# Binding a basic face of a PH domain

This site on the PH domain of Dictyostelium discoideum protein DDB_G0274775 mixes flexible lysines and arginines with aromatic side chains and exposed backbone. A binder must cover that surface while compensating polar groups for the water they lose. Every structure and binding outcome here is a computational prediction, not a measurement.

Target: PSDREGWLTKQGGSIRTWRRRWFVLKGKKLFYFKSKGDIEATGLIELEQNSFVKEEKDKDKKKKYMFTVGTSKRVFYIFAETETDMKQWMESIKRNLD

Starting antibody Fv: VH: QVQLQESGPGLVKPSETLSLTCTVSGGSGMDPGLRWGWIRQPPGKGLEWIGSIFVGGLTAYNPSLKSRVTISVDTSKNQFSLKMNSMTAADTAVYYCARDALDEPDDNPSNDTWFFDYWGQGTLVTVSS VL: QSALTQPPSVSGAPGQRVAISCTGSSAITGGKFYVHWYQQLPRTAPKLLIYGNNKRASGVPDRFSGSQSGTSASLVITGLQPEDEADYFCQSYQYDTNDTVFGTGTKVTVL

Backbone model:
Amino acid sequence: PSDREGWLTKQGGSIRTWRRRWFVLKGKKLFYFKSKGDIEATGLIELEQNSFVKEEKDKDKKKKYMFTVGTSKRVFYIFAETETDMKQWMESIKRNLD
Amino acid sequence: QVQLQESGPGLVKPSETLSLTCTVSGGSGMDPGLRWGWIRQPPGKGLEWIGSIFVGGLTAYNPSLKSRVTISVDTSKNQFSLKMNSMTAADTAVYYCARDALDEPDDNPSNDTWFFDYWGQGTLVTVSS
Amino acid sequence: QSALTQPPSVSGAPGQRVAISCTGSSAITGGKFYVHWYQQLPRTAPKLLIYGNNKRASGVPDRFSGSQSGTSASLVITGLQPEDEADYFCQSYQYDTNDTVFGTGTKVTVL
Repeated sequence: PSDREGWLTKQGGSIRTWRRRWFVLKGKKLFYFKSKGDIEATGLIELEQNSFVKEEKDKDKKKKYMFTVGTSKRVFYIFAETETDMKQWMESIKRNLD
Repeated sequence: QVQLQESGPGLVKPSETLSLTCTVSGGSGMDPGLRWGWIRQPPGKGLEWIGSIFVGGLTAYNPSLKSRVTISVDTSKNQFSLKMNSMTAADTAVYYCARDALDEPDDNPSNDTWFFDYWGQGTLVTVSS
Repeated sequence: QSALTQPPSVSGAPGQRVAISCTGSSAITGGKFYVHWYQQLPRTAPKLLIYGNNKRASGVPDRFSGSQSGTSASLVITGLQPEDEADYFCQSYQYDTNDTVFGTGTKVTVL
């Protein structure tokens, strides 16, 4: 059983592309899939002891409900469909970092 | 566009600590999704990556230098810094700061790859008594 | 042990084609081999030419191109011009170790 799952949209690389993914949080592993129900994850964000999650309110990006998840290898920009969903995702990830 | 400028002393005594600062100007400031790096080049030789830092403080270091290198960032000044302990003559080099950008060529994150899209002019650091 | 090996030098006459190889001594675990290329004119900082094997940075002429196969990558300069005389470095990122490695460098001489 997952700690949280749902659709989120993440930025691809420093050249802006946006990719909608089914995210599944399970402990310190944040998996993402192209489709709900896919067996094999497209990617994995491994949360480390020094990882972070932070809300992003930068108007220049023109995306609402955005947050970052930082690891030693990459900082992922992610946005949710609602503010409530964003905050619940952030709380779930933050909880699992401790 | 984005400009990077190194500053610091050009001469360091053996066994002492090098301290360099890179000031970032132009562009939209220091994006949390990018990294900010230090690379060095001994005269007439190749390039060696020292390390890079995210604005949030997470770092990556060249394993051969890690024990004596610290990189830090001060976003209020748009600056990041390099400290390198225990300098020797072998550390004489031009030191560059650079901005690291990420390429995600496909959906597999193991294929994510960092490169350096903007570089400072470089500053020569000589280690001599 | 190695990083990325390049020939020390290559040369060509104006208008000719030169190719610079960049060979990894070991494959990057868990991923494909992606290489970035930099031009360093005399007494200047490096400048990005190619990233992600084959993508040109802004302002780079299309006579510069890159490719990758196996454990090797190649930078090709067609229509060689005198201003192309410079040092060229490849660079890669190793995901598993979070390490960045530069190639040994190649001097291009225009005859």

Binder residues carry H: or L: for the heavy or light chain, target residues have no prefix, and numbering is sequential along each chain. Each design is built on and compared with the template, the best design so far.

## The CDR-H2 patch and its neighbours

Changing H:Leu34 to Glu, H:Leu58 to Arg, L:Tyr93 to Trp and L:Asn98 to Ser greatly underperforms in silico, yielding no reliable pose. In the template, H:Leu58 rests against Asn50, Phe52 and Gly70 through Ser72. Arginine may suit that uncharged patch poorly, though its effect is not isolated.

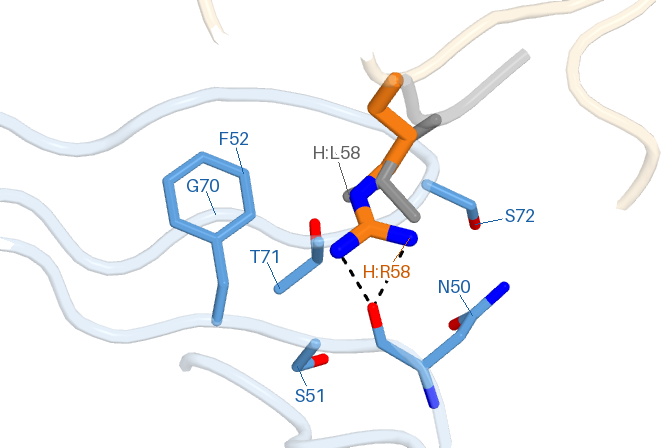
H:Leu58 to Arg near Asn50 and Phe52, with the old side chain gray, the new orange and target residues blue. In every panel, a dashed line is a polar contact in that particular model; the text follows the consensus of the predictions, so the two can differ.

With H:Gly33 to Tyr and H:Phe54 to Thr, the design roughly matches the template, which stays. Threonine gives up the ring's packing against Lys73 through Val75, while tyrosine contacts Gln11, Arg16 and Tyr77 and hydrogen-bonds to Arg74. Gain and loss may cancel.

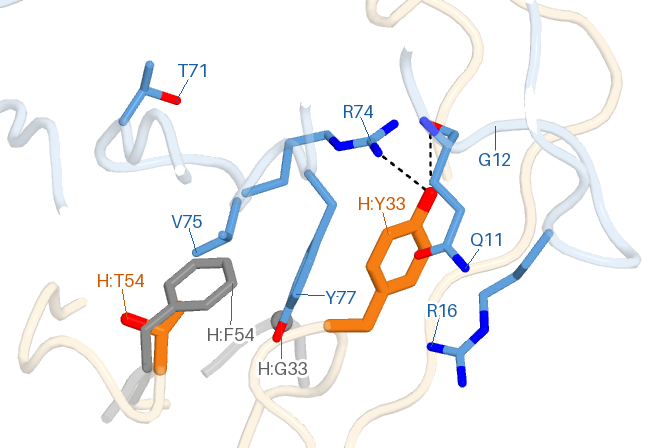
H:Gly33 to Tyr and H:Phe54 to Thr near Gln11, Val75 and Tyr77.

Pairing H:Ser110 to Ala with H:Trp114 to Tyr outperforms in silico, and both changes enter the template. Position H:110 has no persistent contact, and either aromatic at H:114 hydrogen-bonds to the Lys73 backbone, so the contacts leave the gain unexplained.

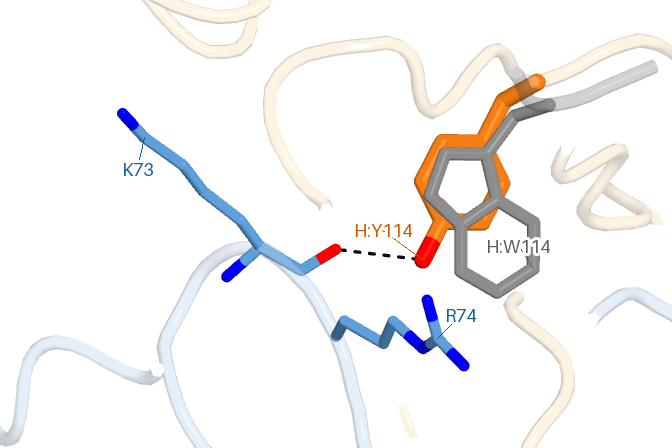
H:Trp114 to Tyr beside Lys73 and Arg74.

## Around Tyr77 and Arg74

The design with H:Asp31 to Arg and L:Asp96 to Ser underperforms in silico. Arginine loses aspartate's hydrogen bond to Tyr77, and H:Pro32 slips off that ring. Since L:96 only grazes Lys73 either way, the heavy-chain change seems the likelier cause.

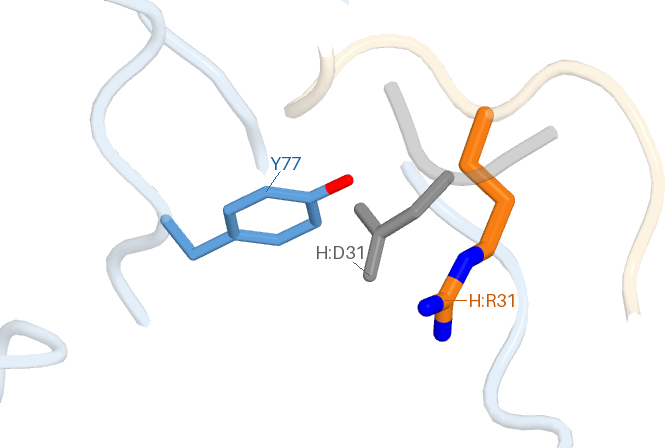
H:Asp31 to Arg beside Tyr77.

Changing H:Phe54 to Tyr and H:Pro109 to Gly underperforms in silico. Both gain hydrogen bonds to target backbone, but proline's packing against Tyr32, Gly43 and Phe76 disappears, and H:Leu58 leaves Asn50 and Phe52. The polar gains apparently cannot repay the lost packing.

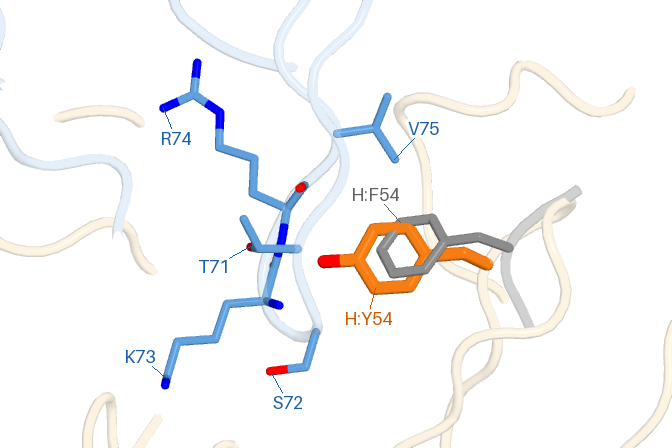
H:Phe54 to Tyr near Lys73, Arg74 and Val75.

Together, H:Asp31 to Glu, H:Glu104 to Ile, H:Pro109 to Arg and L:Asn98 to Ser underperform badly in silico. No dependable complex emerges. Removing the H:Glu104 salt bridge to Arg74 while adding positive charge plausibly mismatches this basic surface.

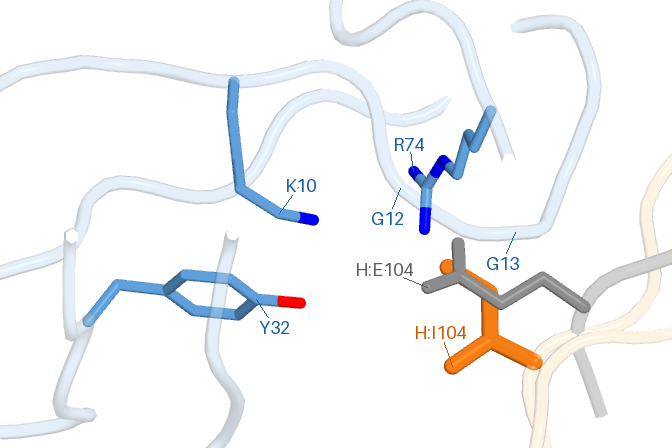
H:Glu104 to Ile near Gly12, Gly13 and Arg74.

A design carrying H:Gly33 to Ser and L:Tyr93 to Thr sharply underperforms in silico, and its placement is uncertain. The glycine backbone hydrogen-bonds to Tyr77 in the template, whereas L:Tyr93 only brushes Lys73. Bulk alone is an unlikely explanation, since an earlier design accommodates tyrosine at H:33.

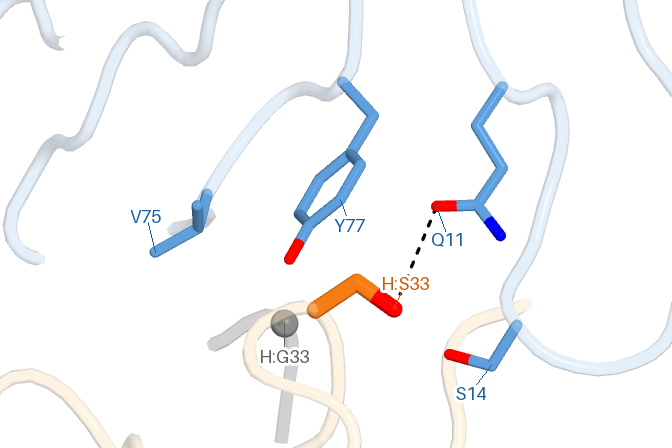
H:Gly33 to Ser near Gln11 and Tyr77.

## The strands beneath CDR-H3

Combining H:Asp107 to Asn with L:Tyr95 to Trp underperforms by a wide margin in silico. Asparagine still touches Thr42 but loses the salt bridges to Lys10 and Arg21 and the backbone hydrogen bond to Tyr32. Tryptophan preserves the Lys73 contacts, making the missing charge the main suspect.

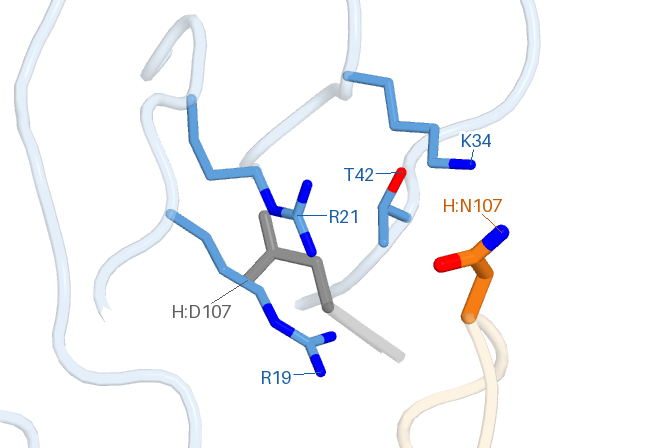
H:Asp107 to Asn near Arg21 and Thr42, with the old binder overlaid on the new pose.

With H:Leu58 to Ala and H:Pro109 to Ile, the design underperforms in silico. Alanine no longer reaches Asn50 or Phe52. Isoleucine keeps Gly43 and Phe76 but loses Tyr32, and H:Asp107 trades Lys10 for Lys34. Either patch could account for the decline.

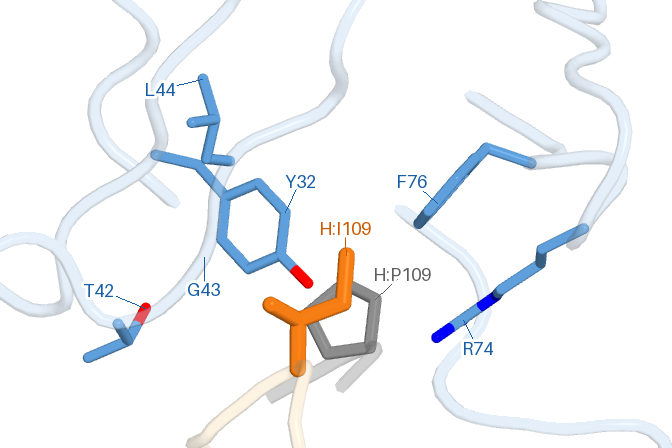
H:Pro109 to Ile near Tyr32, Gly43 and Phe76.

## The Val75 and Phe52 surface

Changing H:Phe54 to Leu and H:Asp103 to Thr greatly underperforms in silico. Leucine retains Arg74 and Val75 but loses Lys73, threonine drops a marginal Ser14 contact, and H:Pro32 leaves Tyr77. These modest losses do not fully explain so large a decline.

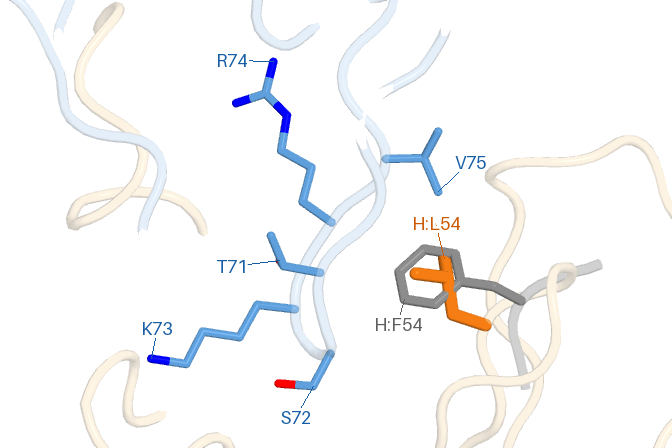
H:Phe54 to Leu near Lys73, Arg74 and Val75.

The pair H:Pro32 to Met and H:Tyr114 to His performs about level with the template and is not kept. Methionine packs against Phe52 instead of Tyr77, perhaps an even exchange, while histidine maintains the hydrogen bond to the Lys73 backbone.

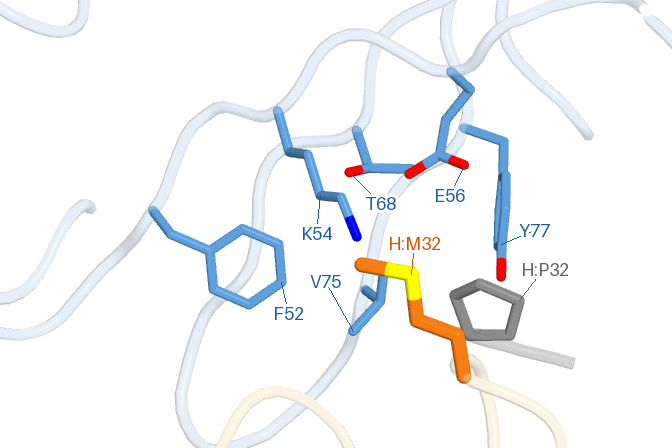
H:Pro32 to Met near Phe52 and Tyr77.

## The Gly13 loop, Lys73 turn and surrounding rim

Introducing H:Glu104 to Tyr and L:Asp96 to Ile makes little difference in silico, so the template stands. Tyrosine replaces the Arg74 salt bridge with packing and a hydrogen bond to Gln11, while the isoleucine backbone bonds to Lys73. That salt bridge appears replaceable in this context.

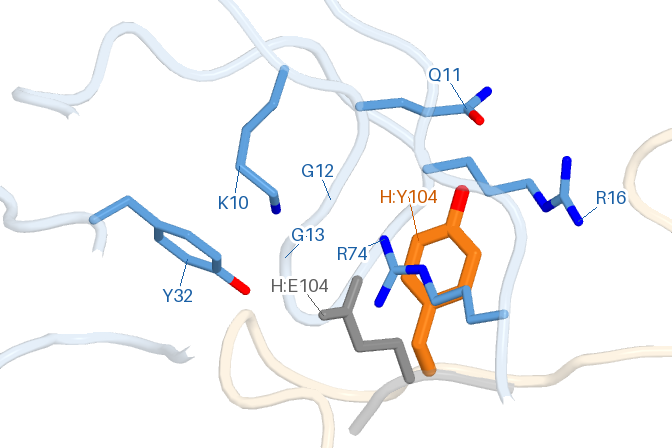
H:Glu104 to Tyr near Gln11, Gly13 and Arg74.

The combination of H:Leu102 to Asp, H:Glu104 to Trp, H:Asp107 to Tyr and H:Pro109 to Val heavily underperforms in silico, with no credible pose. Bulky rings replace the acids that pair with Arg74, Lys10 and Arg21, probably compromising both charge and shape.

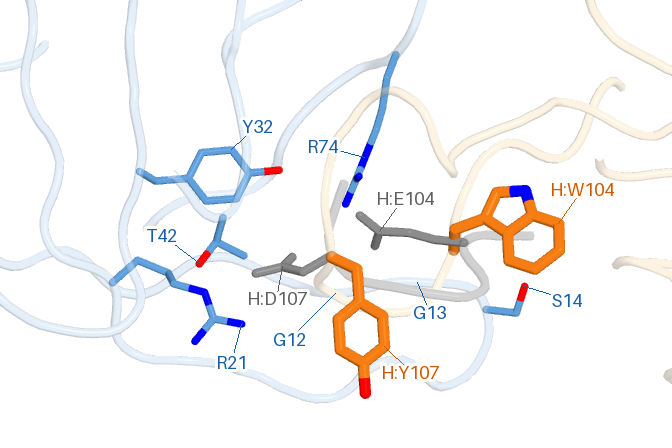
H:Glu104 to Trp and H:Asp107 to Tyr near Arg21, Tyr32 and Arg74.

Changing H:Gly33 to His, H:Leu58 to Ile, H:Tyr114 to Pro and L:Asp96 to Ser severely underperforms in silico, leaving the complex unresolved. Proline cannot reproduce tyrosine's hydrogen bond to Lys73 and may distort CDR-H3, although any of these changes could contribute.

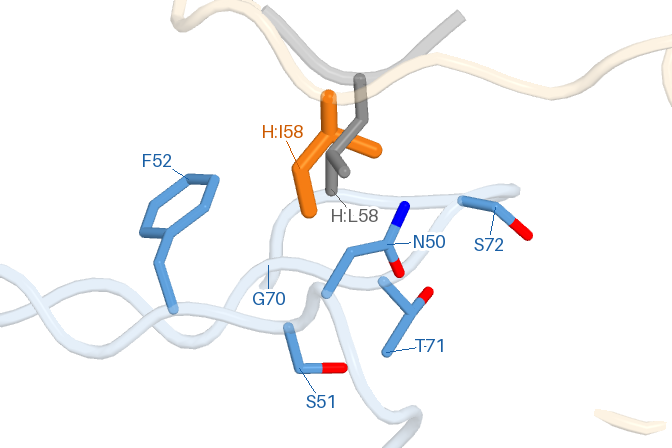
H:Leu58 to Ile near Asn50, Phe52 and Thr71.

With H:Asp107 to Tyr, H:Pro109 to Ile, H:Tyr114 to Met and L:Tyr95 to His, the design underperforms markedly in silico and finds no convincing placement. It removes the acid facing Lys10 and Arg21 and alters the tyrosines holding Lys73, possibly loosening separate anchors at once.

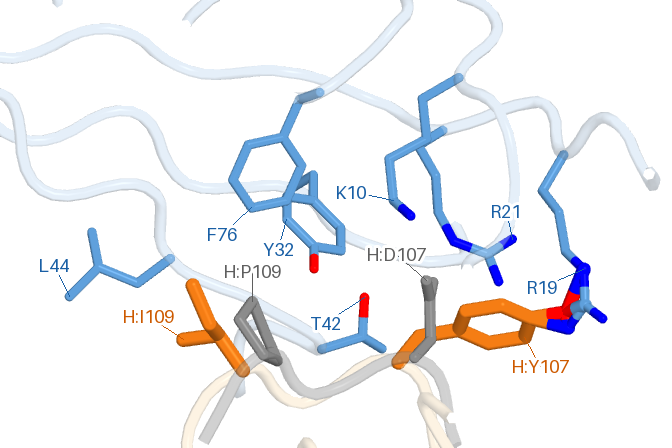
H:Asp107 to Tyr and H:Pro109 to Ile near Lys10, Arg21 and Phe76.

Together, H:Asp31 to Glu, H:Glu104 to Pro, H:Asp112 to Leu and L:Tyr95 to Met greatly underperform in silico. No trustworthy pose results. Both H:Glu104 and H:Asp112 pair with Arg74 in the template, so their joint removal may leave its charge uncompensated.

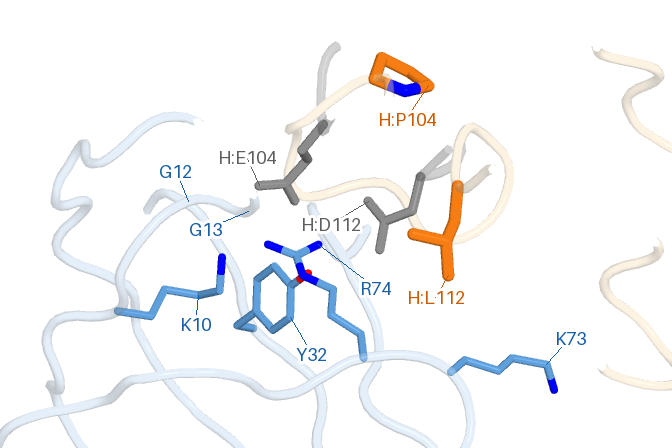
H:Glu104 to Pro and H:Asp112 to Leu near Gly13 and Arg74.

The design with H:Pro32 to Asp, H:Glu104 to Asp, H:Phe115 to Tyr and L:Asn54 to Asp outperforms in silico and becomes the template. H:Asp32 exchanges Tyr77 packing for a salt bridge to Lys54, despite lying near the like-charged Glu56. The shorter H:Asp104 keeps the Arg74 salt bridge and the hydrogen bond to the Gly13 backbone. The other changes make no lasting contact. Better charge matching is plausible, but no single change can take credit.

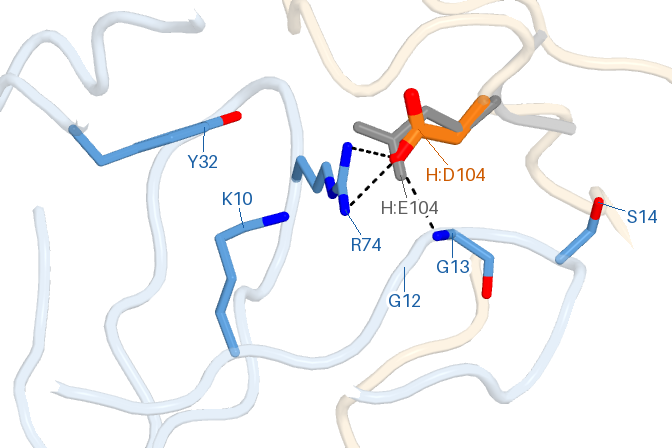
H:Glu104 to Asp near Gly13 and Arg74.

Changing H:Asp32 to Tyr, H:Asp104 to Ser, H:Asn108 to Tyr and L:Tyr93 to Asp sharply underperforms this template in silico. The salt bridges from H:32 to Lys54 and H:104 to Arg74 vanish, and the binder shifts, taking H:Leu58 off Asn50 and Phe52. New packing by H:Tyr32 against Met66 and Tyr77 apparently cannot compensate.

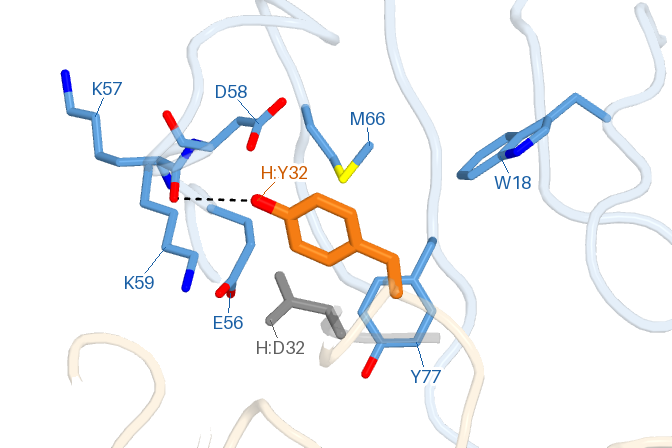
H:Asp32 to Tyr near Lys57, Met66 and Tyr77, with the old binder overlaid on the new pose.

## The whole interface

The best design carries H:Pro32 to Asp, H:Glu104 to Asp, H:Ser110 to Ala, H:Trp114 to Tyr, H:Phe115 to Tyr and L:Asn54 to Asp. It far outperforms the starting Fv in silico, with a confidently predicted interface.

Best design: VH: QVQLQESGPGLVKPSETLSLTCTVSGGSGMDDGLRWGWIRQPPGKGLEWIGSIFVGGLTAYNPSLKSRVTISVDTSKNQFSLKMNSMTAADTAVYYCARDALDDPDDNPANDTYYFDYWGQGTLVTVSS VL: QSALTQPPSVSGAPGQRVAISCTGSSAITGGKFYVHWYQQLPRTAPKLLIYGNDKRASGVPDRFSGSQSGTSASLVITGLQPEDEADYFCQSYQYDTNDTVFGTGTKVTVL

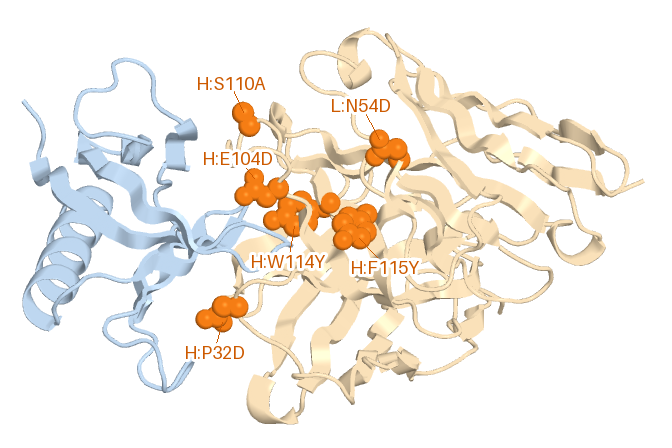
The final complex, with target pale blue, binder pale orange and changed side chains as orange spheres.

The predictions favor acids facing the target's basic residues: H:Asp107 at Lys10 and Arg21, H:Asp104 and H:Asp112 at Arg74, H:Asp31 at Lys59 and H:Asp32 at Lys54. They also favor nonpolar packing, with H:Phe54 over Lys73 through Val75, H:Leu58 at Phe52 and H:Pro109 against Tyr32 and Phe76. At the Ser72 and Lys73 turn, the favored arrangement is a hydrogen-bonding aromatic at H:114, supported by L:Tyr95 and L:Asn98.

The predictions disfavor adding arginine at the interface, neutralizing H:107, removing both acids from Arg74, and shrinking H:58 or H:109. Because every design combines changes, each of these preferences remains an inference.